The site on ClpS, the bacterial adaptor protein of the ATP-dependent Clp protease, posed a mixed chemical problem. Hydrophobic side chains on its helices lay among acids, histidines and loop backbone, so a binder had to cover nonpolar surface without stranding polar groups. All structures and effects described here came from computation, not experiment.

Target sequence: MKTELFPHLETIGEPESDTATIERFDAIEDNFAKAGNGYRVLLYNDDHTEVDDVIKQIIKATQCSVDKAVQIMLEAHHKGRAICYRGAREKCQKVALVLREIRLQCEVDCD

Starting nanobody: EVQLVESGGGLVQPGGSLRLSCAASGYTSRLVYTGWYRQAPGKGREFVAAIYALDYTEYADSVKGRFTISRDNSKNTVYLQMNSLRAEDTAVYYCAAEGYGSPGKIYWGQGTQVTVSS

Co-folded model of the target and the binder:
Amino acid sequence: MKTELFPHLETIGEPESDTATIERFDAIEDNFAKAGNGYRVLLYNDDHTEVDDVIKQIIKATQCSVDKAVQIMLEAHHKGRAICYRGAREKCQKVALVLREIRLQCEVDCD
Amino acid sequence: EVQLVESGGGLVQPGGSLRLSCAASGYTSRLVYTGWYRQAPGKGREFVAAIYALDYTEYADSVKGRFTISRDNSKNTVYLQMNSLRAEDTAVYYCAAEGYGSPGKIYWGQGTQVTVSS
């Protein structure tokens, strides 16, 4: 059940979702079971991009499911920003480049 | 702004079907979802179904398998096909939508009555 990012899916009075902050990176490894890469891509909401385009671009950039892309967009909508990808620096930079193809606002950081 | 107008409500026998429509006007390309809530007498509004970008859908557990939400973008209209209706489905059904970038601001229709009675 997706009540944290979809407060309207249960009742109007459902609690708002919360989000976690990425704190540190001390070691970065690609595609490992113990992924501790330390980089993330932050997607910010905006006031001009069509919603279908936001979702399509998140999927293109991160290769996530539609469900996950909707979750990311809803978090950016409710919190102003959302973490849309975690991984190695080079992959995060590629993700950000794809998001920027349609002028989505995003940031790569190491916190 | 967005305006939502529901239609298709009415009286139906248990086991019957109805199709509700929600016609949207205004700037709809930034809607996060369009969906349906319902309110039975003496109860709060409860979620029924929603449709998101790329036709991703969500349903309340109580209606899964019986109700189907869909969209016709050429008419800017969202539909709720309600099959196998039960007395407990009796309620006013409201179309609702939320615009991206304005959390907590929900556009509501005026509602359409569905009554399931033998």

Numbering is sequential along each chain, not by an antibody scheme. Each mutant was made from the running best, initially the starting nanobody, and compared with it.

## Positions 32 and 100

With leucine in place of Val32 and asparagine in place of Tyr100, we expected stronger binding than the starting design's. In CDR1, Leu32 kept valine's contacts with the target's Met73, Leu74 and His77, perhaps filling that largely nonpolar patch better. In CDR3, Asn100 traded tyrosine's broad packing for contact with the target's Asp47. The pose shifted, and the binder's Arg30 lost its salt bridge to the target's Asp46. Neither mutation could be credited separately, and both were carried forward.

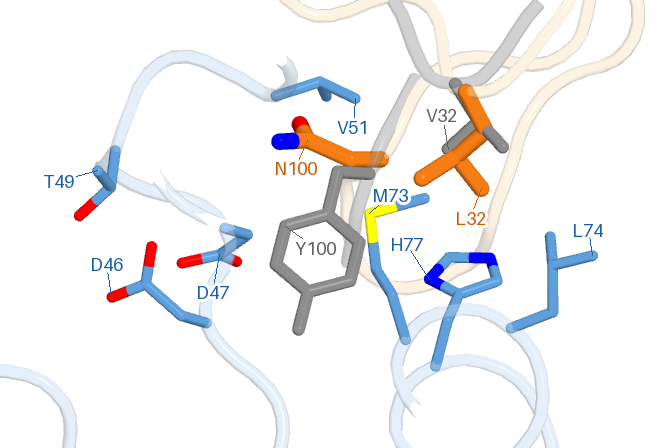
Leu32 and Asn100 near the target's Asp47, Met73, Leu74 and His77, with old side chains gray, new ones orange and target residues blue. Only one of the repeated predictions is pictured each time, with dashes for its possible hydrogen bonds; a bond that most other predictions lack is treated as absent in the text.

## Positions 52 and 101

Arginine in place of Tyr52, with serine in place of Gly101, seemed highly unfavorable to predicted binding. No reliable pose emerged. In CDR2, Tyr52 had rested against the target's Phe6, Val70 and Leu74, an unpromising setting for a charge, though Ser101 may also have contributed.

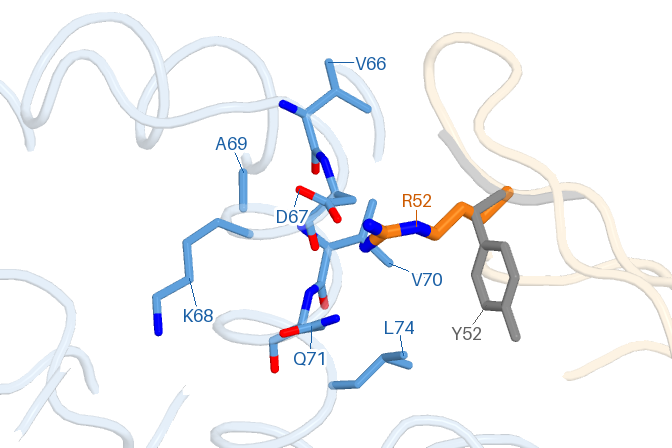
Arg52, overlaid on the earlier pose, near the target's Val70 and Leu74.

## Position 53

Taken alone, serine in place of Ala53 was predicted to tighten binding. The pose shifted, and this CDR2 residue kept its packing against the target's Asp52 and Ile55 while gaining a hydrogen bond to Asp52. A hydroxyl probably satisfied the acid with little added bulk. Ser53 joined the running best.

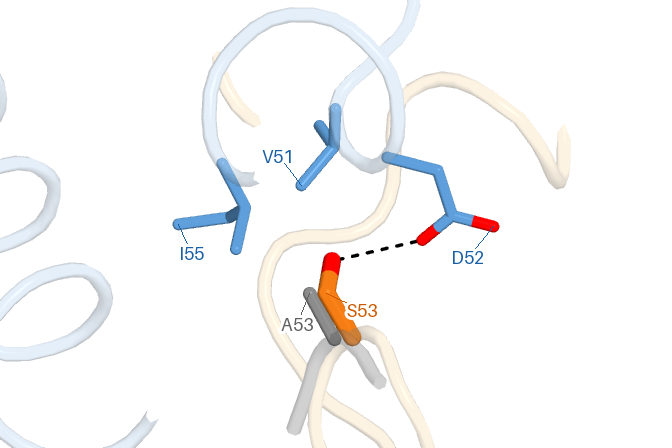
Ser53 beside the target's Val51, Asp52 and Ile55.

## Position 53 again

For arginine in place of Ser53, we expected much weaker binding than the running best's. Arginine formed a salt bridge with the target's Asp52, but the pose moved, and the binder's Ser29 lost both its packing on the target's Glu50 and its backbone hydrogen bond to Val51. The long side chain may have displaced CDR1.

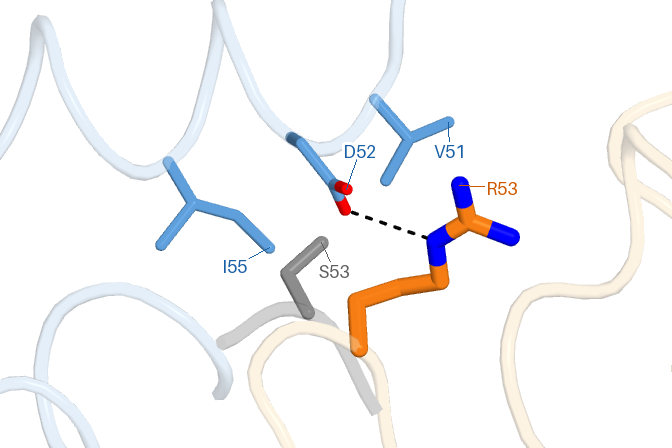
Arg53 beside the target's Val51, Asp52 and Ile55.

## Positions 33 and 54

Tryptophan in place of Tyr33, together with threonine in place of Leu54, appeared very damaging to modelled binding. The binder could not be placed with confidence. Tyr33 had touched the target's His8, and Leu54 its Ile55, Lys56 and Val66. Either the larger ring or the shorter, more polar threonine could have been responsible.

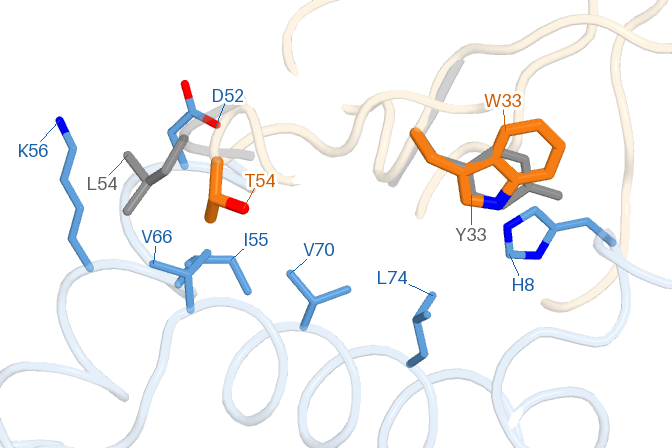
Trp33 and Thr54, overlaid on the earlier pose, near the target's His8, Ile55, Lys56 and Val66.

## Positions 31 and 54

The mutant with valine in place of Leu31 and glycine in place of Leu54 was predicted to bind far less tightly. It had no dependable pose. Leu31 had only grazed the target's Val51, whereas glycine removed a whole side chain from the target's Ile55, Lys56 and Val66. That loss was a plausible but unisolated cause.

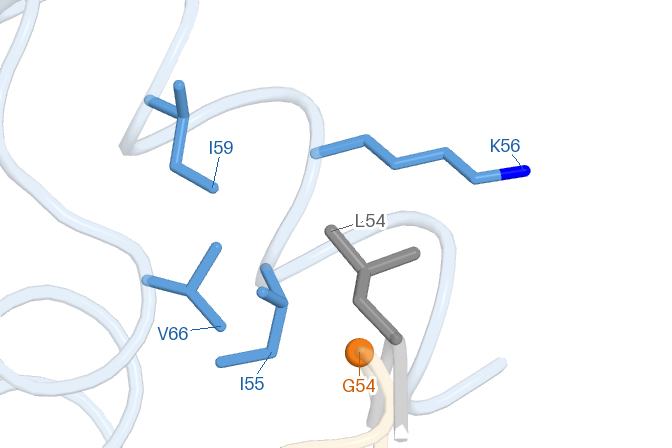
Gly54, overlaid on the earlier pose, near the target's Ile55, Lys56 and Val66.

## Positions 31 and 32

With alanine in place of Leu31 and tryptophan in place of Leu32, we expected much weaker binding. Again the model settled on no trustworthy pose. An indole may have been too large for leucine's place against the target's Met73, Leu74 and His77, or trimming Leu31 may have unsettled CDR1.

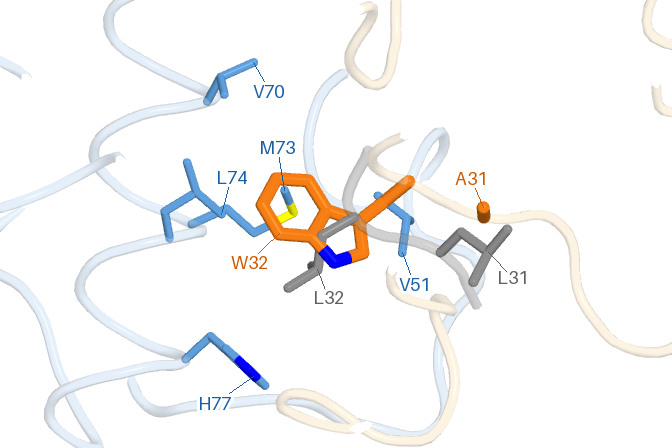
Ala31 and Trp32, overlaid on the earlier pose, near the target's Val51, Met73, Leu74 and His77.

## Position 31

Tryptophan in place of Leu31 seemed strongly unfavorable to computed binding. Leucine's faint contact with the target's Val51 gave way to no lasting contact, and the binder's Ser29 let go of the target's Glu50 and Val51. Leu31 therefore probably mattered by shaping its loop.

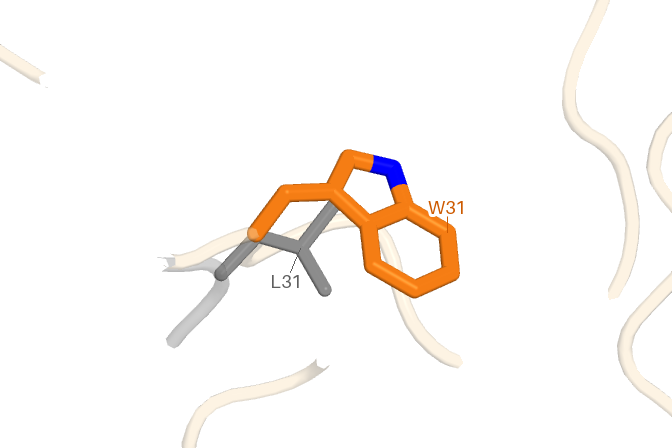
Trp31, with no target residue close enough to draw.

## Position 104

By itself, serine in place of Gly104 was predicted to bind about as tightly as the running best. Glycine had just brushed the target's His77, and serine hydrogen-bonded to it. The bond may only have repaid the cost of shedding water, and the mutation was not kept.

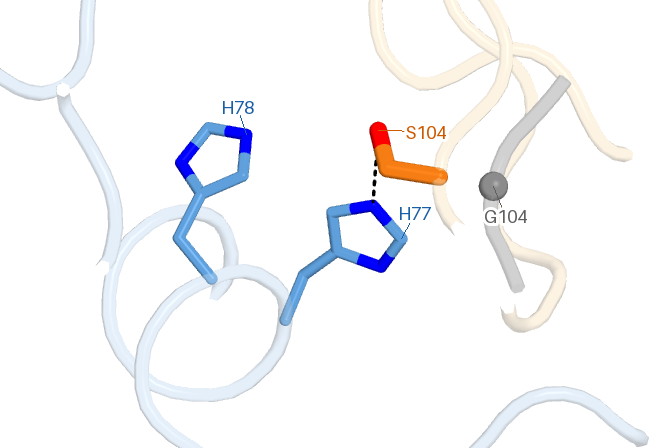
Ser104 near the target's His77 and His78.

## Position 29

For valine in place of Ser29, we expected far weaker binding. Serine's packing on the target's Glu50 and backbone bond to Val51 both vanished. In the shifted pose, the binder's Arg30 left the target's His48 and formed a salt bridge with Glu50, evidently without compensating. Valine's branching may have disfavored the backbone's close approach.

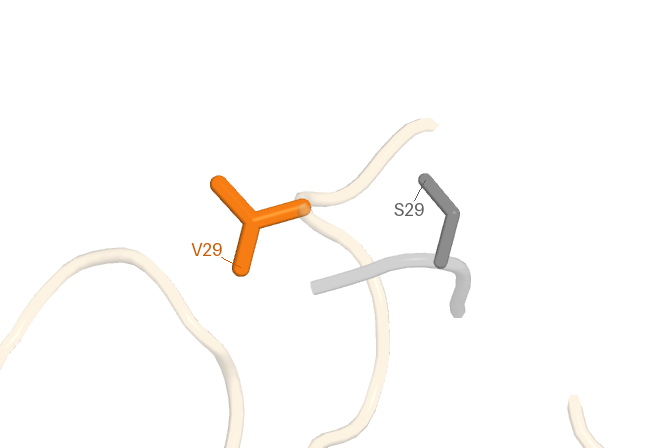
Val29, with the old binder overlaid on the new pose and no target residue near enough to draw.

## Position 56

Tryptophan in place of Tyr56 appeared highly detrimental to predicted binding. Tyrosine had packed against the target's Asp67, and tryptophan reached its Leu5 and Val66 as well. These added contacts did not explain the decline.

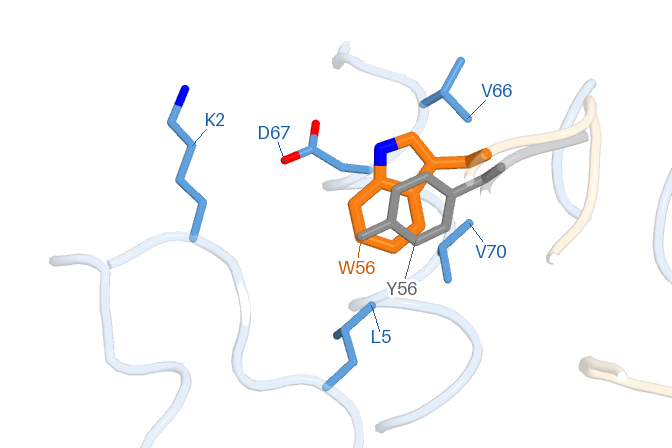
Trp56 among the target's Leu5, Val66, Asp67 and Val70.

## Position 52

On its own, leucine in place of Tyr52 was predicted to bind much less tightly. Tyrosine had lain against the target's Phe6 and Val70, while leucine yielded no credible pose. Hydrophobicity alone was apparently insufficient here.

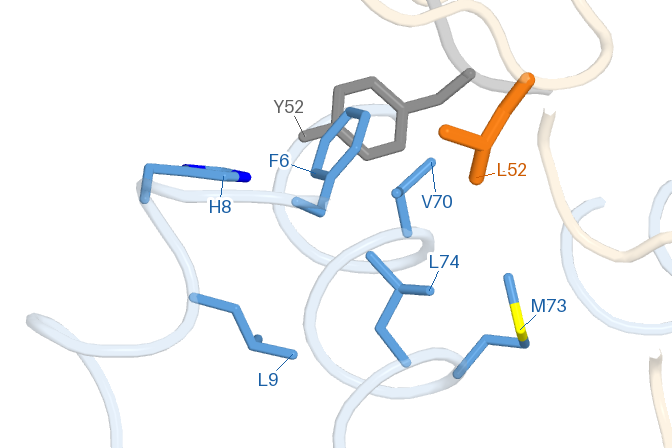
Leu52 near the target's Phe6, Val70 and Leu74.

## Positions 33 and 100

With leucine in place of Tyr33 and tyrosine in place of Asn100, we expected much weaker binding. Tyr33 had contacted the target's His8, and Asn100 its Asp47 and Val51. The mutant's placement was too uncertain to assign new contacts or separate the two effects.

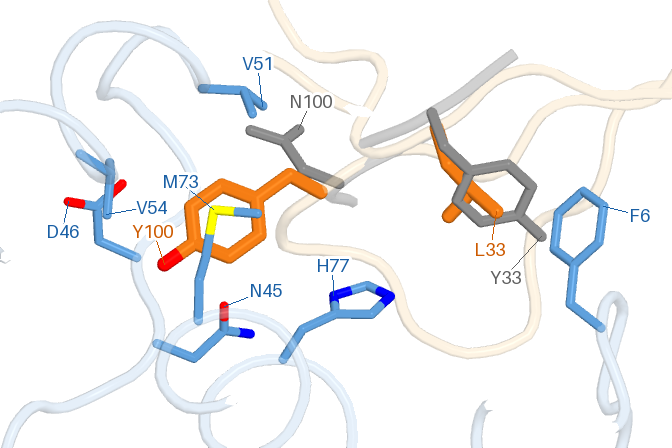
Leu33 and Tyr100 with the target's Phe6, Asn45, Val51, Met73 and His77.

## Position 98

Threonine in place of Glu98 seemed very unfavorable to modelled binding. This CDR3 glutamate had hydrogen-bonded to the target's His77 and His78, and no reliable pose was found without it. Threonine, shorter and uncharged, probably could not serve those histidines.

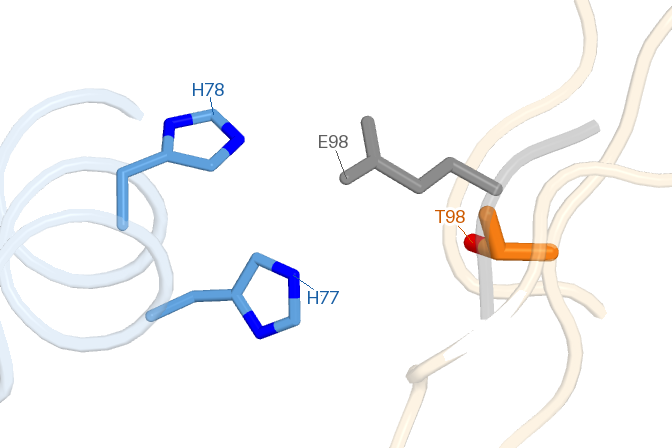
Thr98, overlaid on the earlier pose, near the target's His77 and His78.

## Positions 53 and 101

Asparagine in place of both Ser53 and Gly101 was predicted to loosen binding greatly. Asn53 kept the hydrogen bond to the target's Asp52 and also touched Val51, while Asn101 scarcely met the target's His77. The pose shifted and the binder's Ser29 lost its contacts. This echoed Arg53 and suggested crowding, although Asn101 could not be excluded.

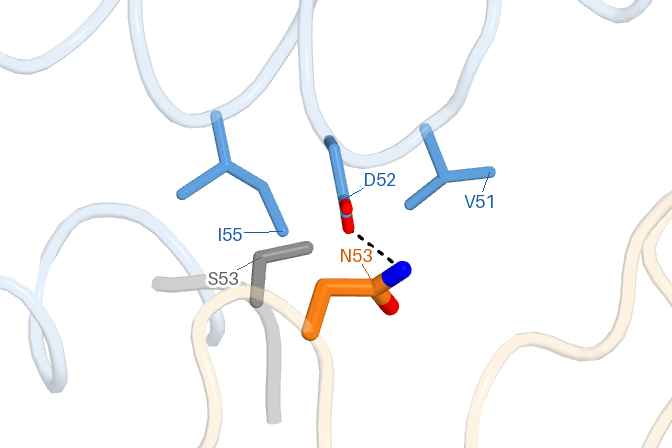
Asn53 beside the target's Val51, Asp52 and Ile55.

## Position 100

For tyrosine in place of Asn100, we expected stronger binding than the running best's. Asparagine had touched the target's Asp47 and Val51, whereas the restored ring spanned Asn45, Val51, Met73 and His77, probably burying more surface. The binder's Arg30 regained its salt bridge with the target's Asp46, though hydrogen bonds to the target's His48 and His78 were lost. Tyr100 was carried forward. In hindsight, Leu32 probably drove the first mutant's gain, and Leu33 the loss when paired with Tyr100.

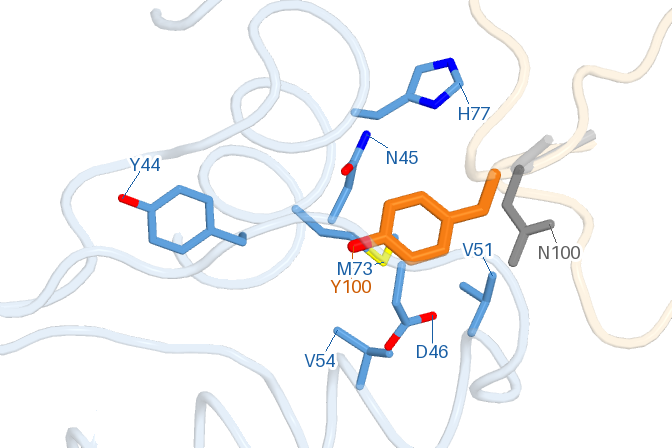
Tyr100 among the target's Asn45, Val51, Met73 and His77.

## Position 52 again

Leucine in place of Tyr52, now alongside Tyr100, appeared strongly unfavorable to computed binding. Leucine contacted the target's Phe6 and Leu74 instead of Val70. As the pose shifted, the binder's Ser29 lost its contacts and Arg30 its bond to the target's Asp46 backbone. The aromatic ring may have set the binder's orientation.

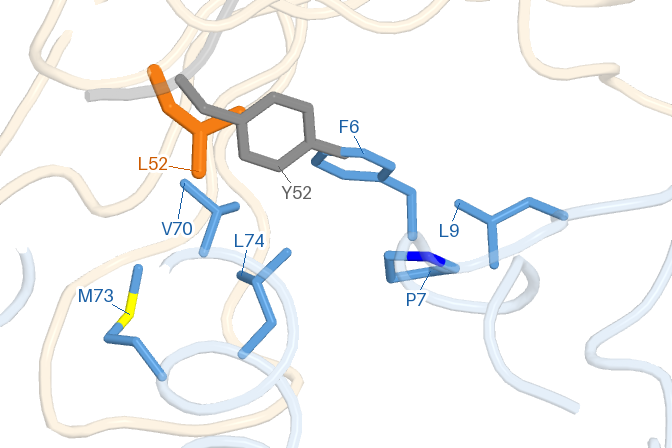
Leu52 near the target's Phe6, Val70 and Leu74.

## Positions 28 and 102

The mutant with isoleucine in place of Thr28 and asparagine in place of Ser102 was predicted to bind far less tightly. Position 28 made no persistent contact before or after, and position 102 only skimmed the target's His77. Yet the binder's Ser29 lost its contacts and Tyr100 left the target's Asn45, suggesting an indirect effect of either mutation on loop shape.

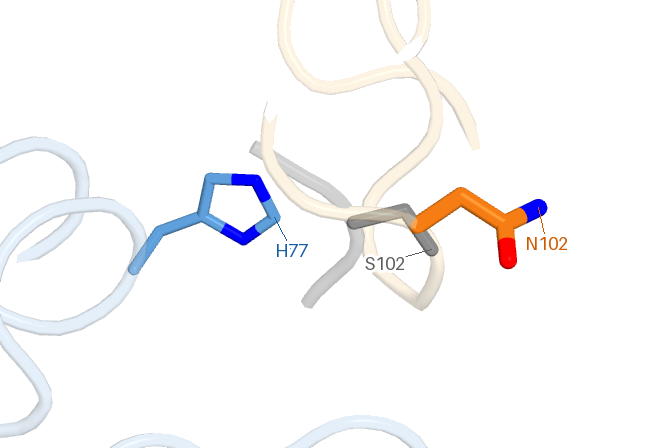
Asn102 near the target's His77.

## The overall best design

The best design differed from the start by leucine in place of Val32 and serine in place of Ala53. It had a confidently modelled interface and was predicted to bind far better than the starting nanobody.

Final sequence: EVQLVESGGGLVQPGGSLRLSCAASGYTSRLLYTGWYRQAPGKGREFVAAIYSLDYTEYADSVKGRFTISRDNSKNTVYLQMNSLRAEDTAVYYCAAEGYGSPGKIYWGQGTQVTVSS

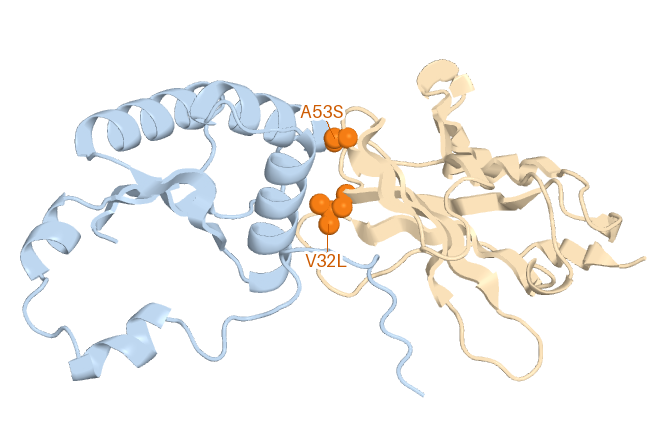
The whole final complex, with the target pale blue, the binder pale orange and the side chains changed from the start as orange spheres.

## What the target wanted

The predictions favored leucine at binder position 32 and tyrosine at 100 for the target surface around Met73 and His77, with glutamate at 98 bonding to His77. In CDR2 they favored a small hydroxyl at 53 for the target's Asp52, leucine at 54 for its Ile55 and Val66, and tyrosines at 52 and 56 around its Val70. Binder framework residues, including Tyr37, Phe47 and Trp108, met the target's N-terminal loop.

In CDR1, the models favored Arg30 paired with the target's Asp46, and Ser29 bonded backbone to backbone with the target's Val51. Every mutant that lost that backbone bond was predicted to bind much more weakly.

The predictions argued against bulk at binder positions 31, 53 and 56, branching at 29, shortening Glu98 and removing the ring at 52. Changes to Tyr33 and Leu54 also fared poorly, though only tested in pairs. An extra salt bridge or hydrogen bond was not favored when it came at the cost of the CDR1 contacts.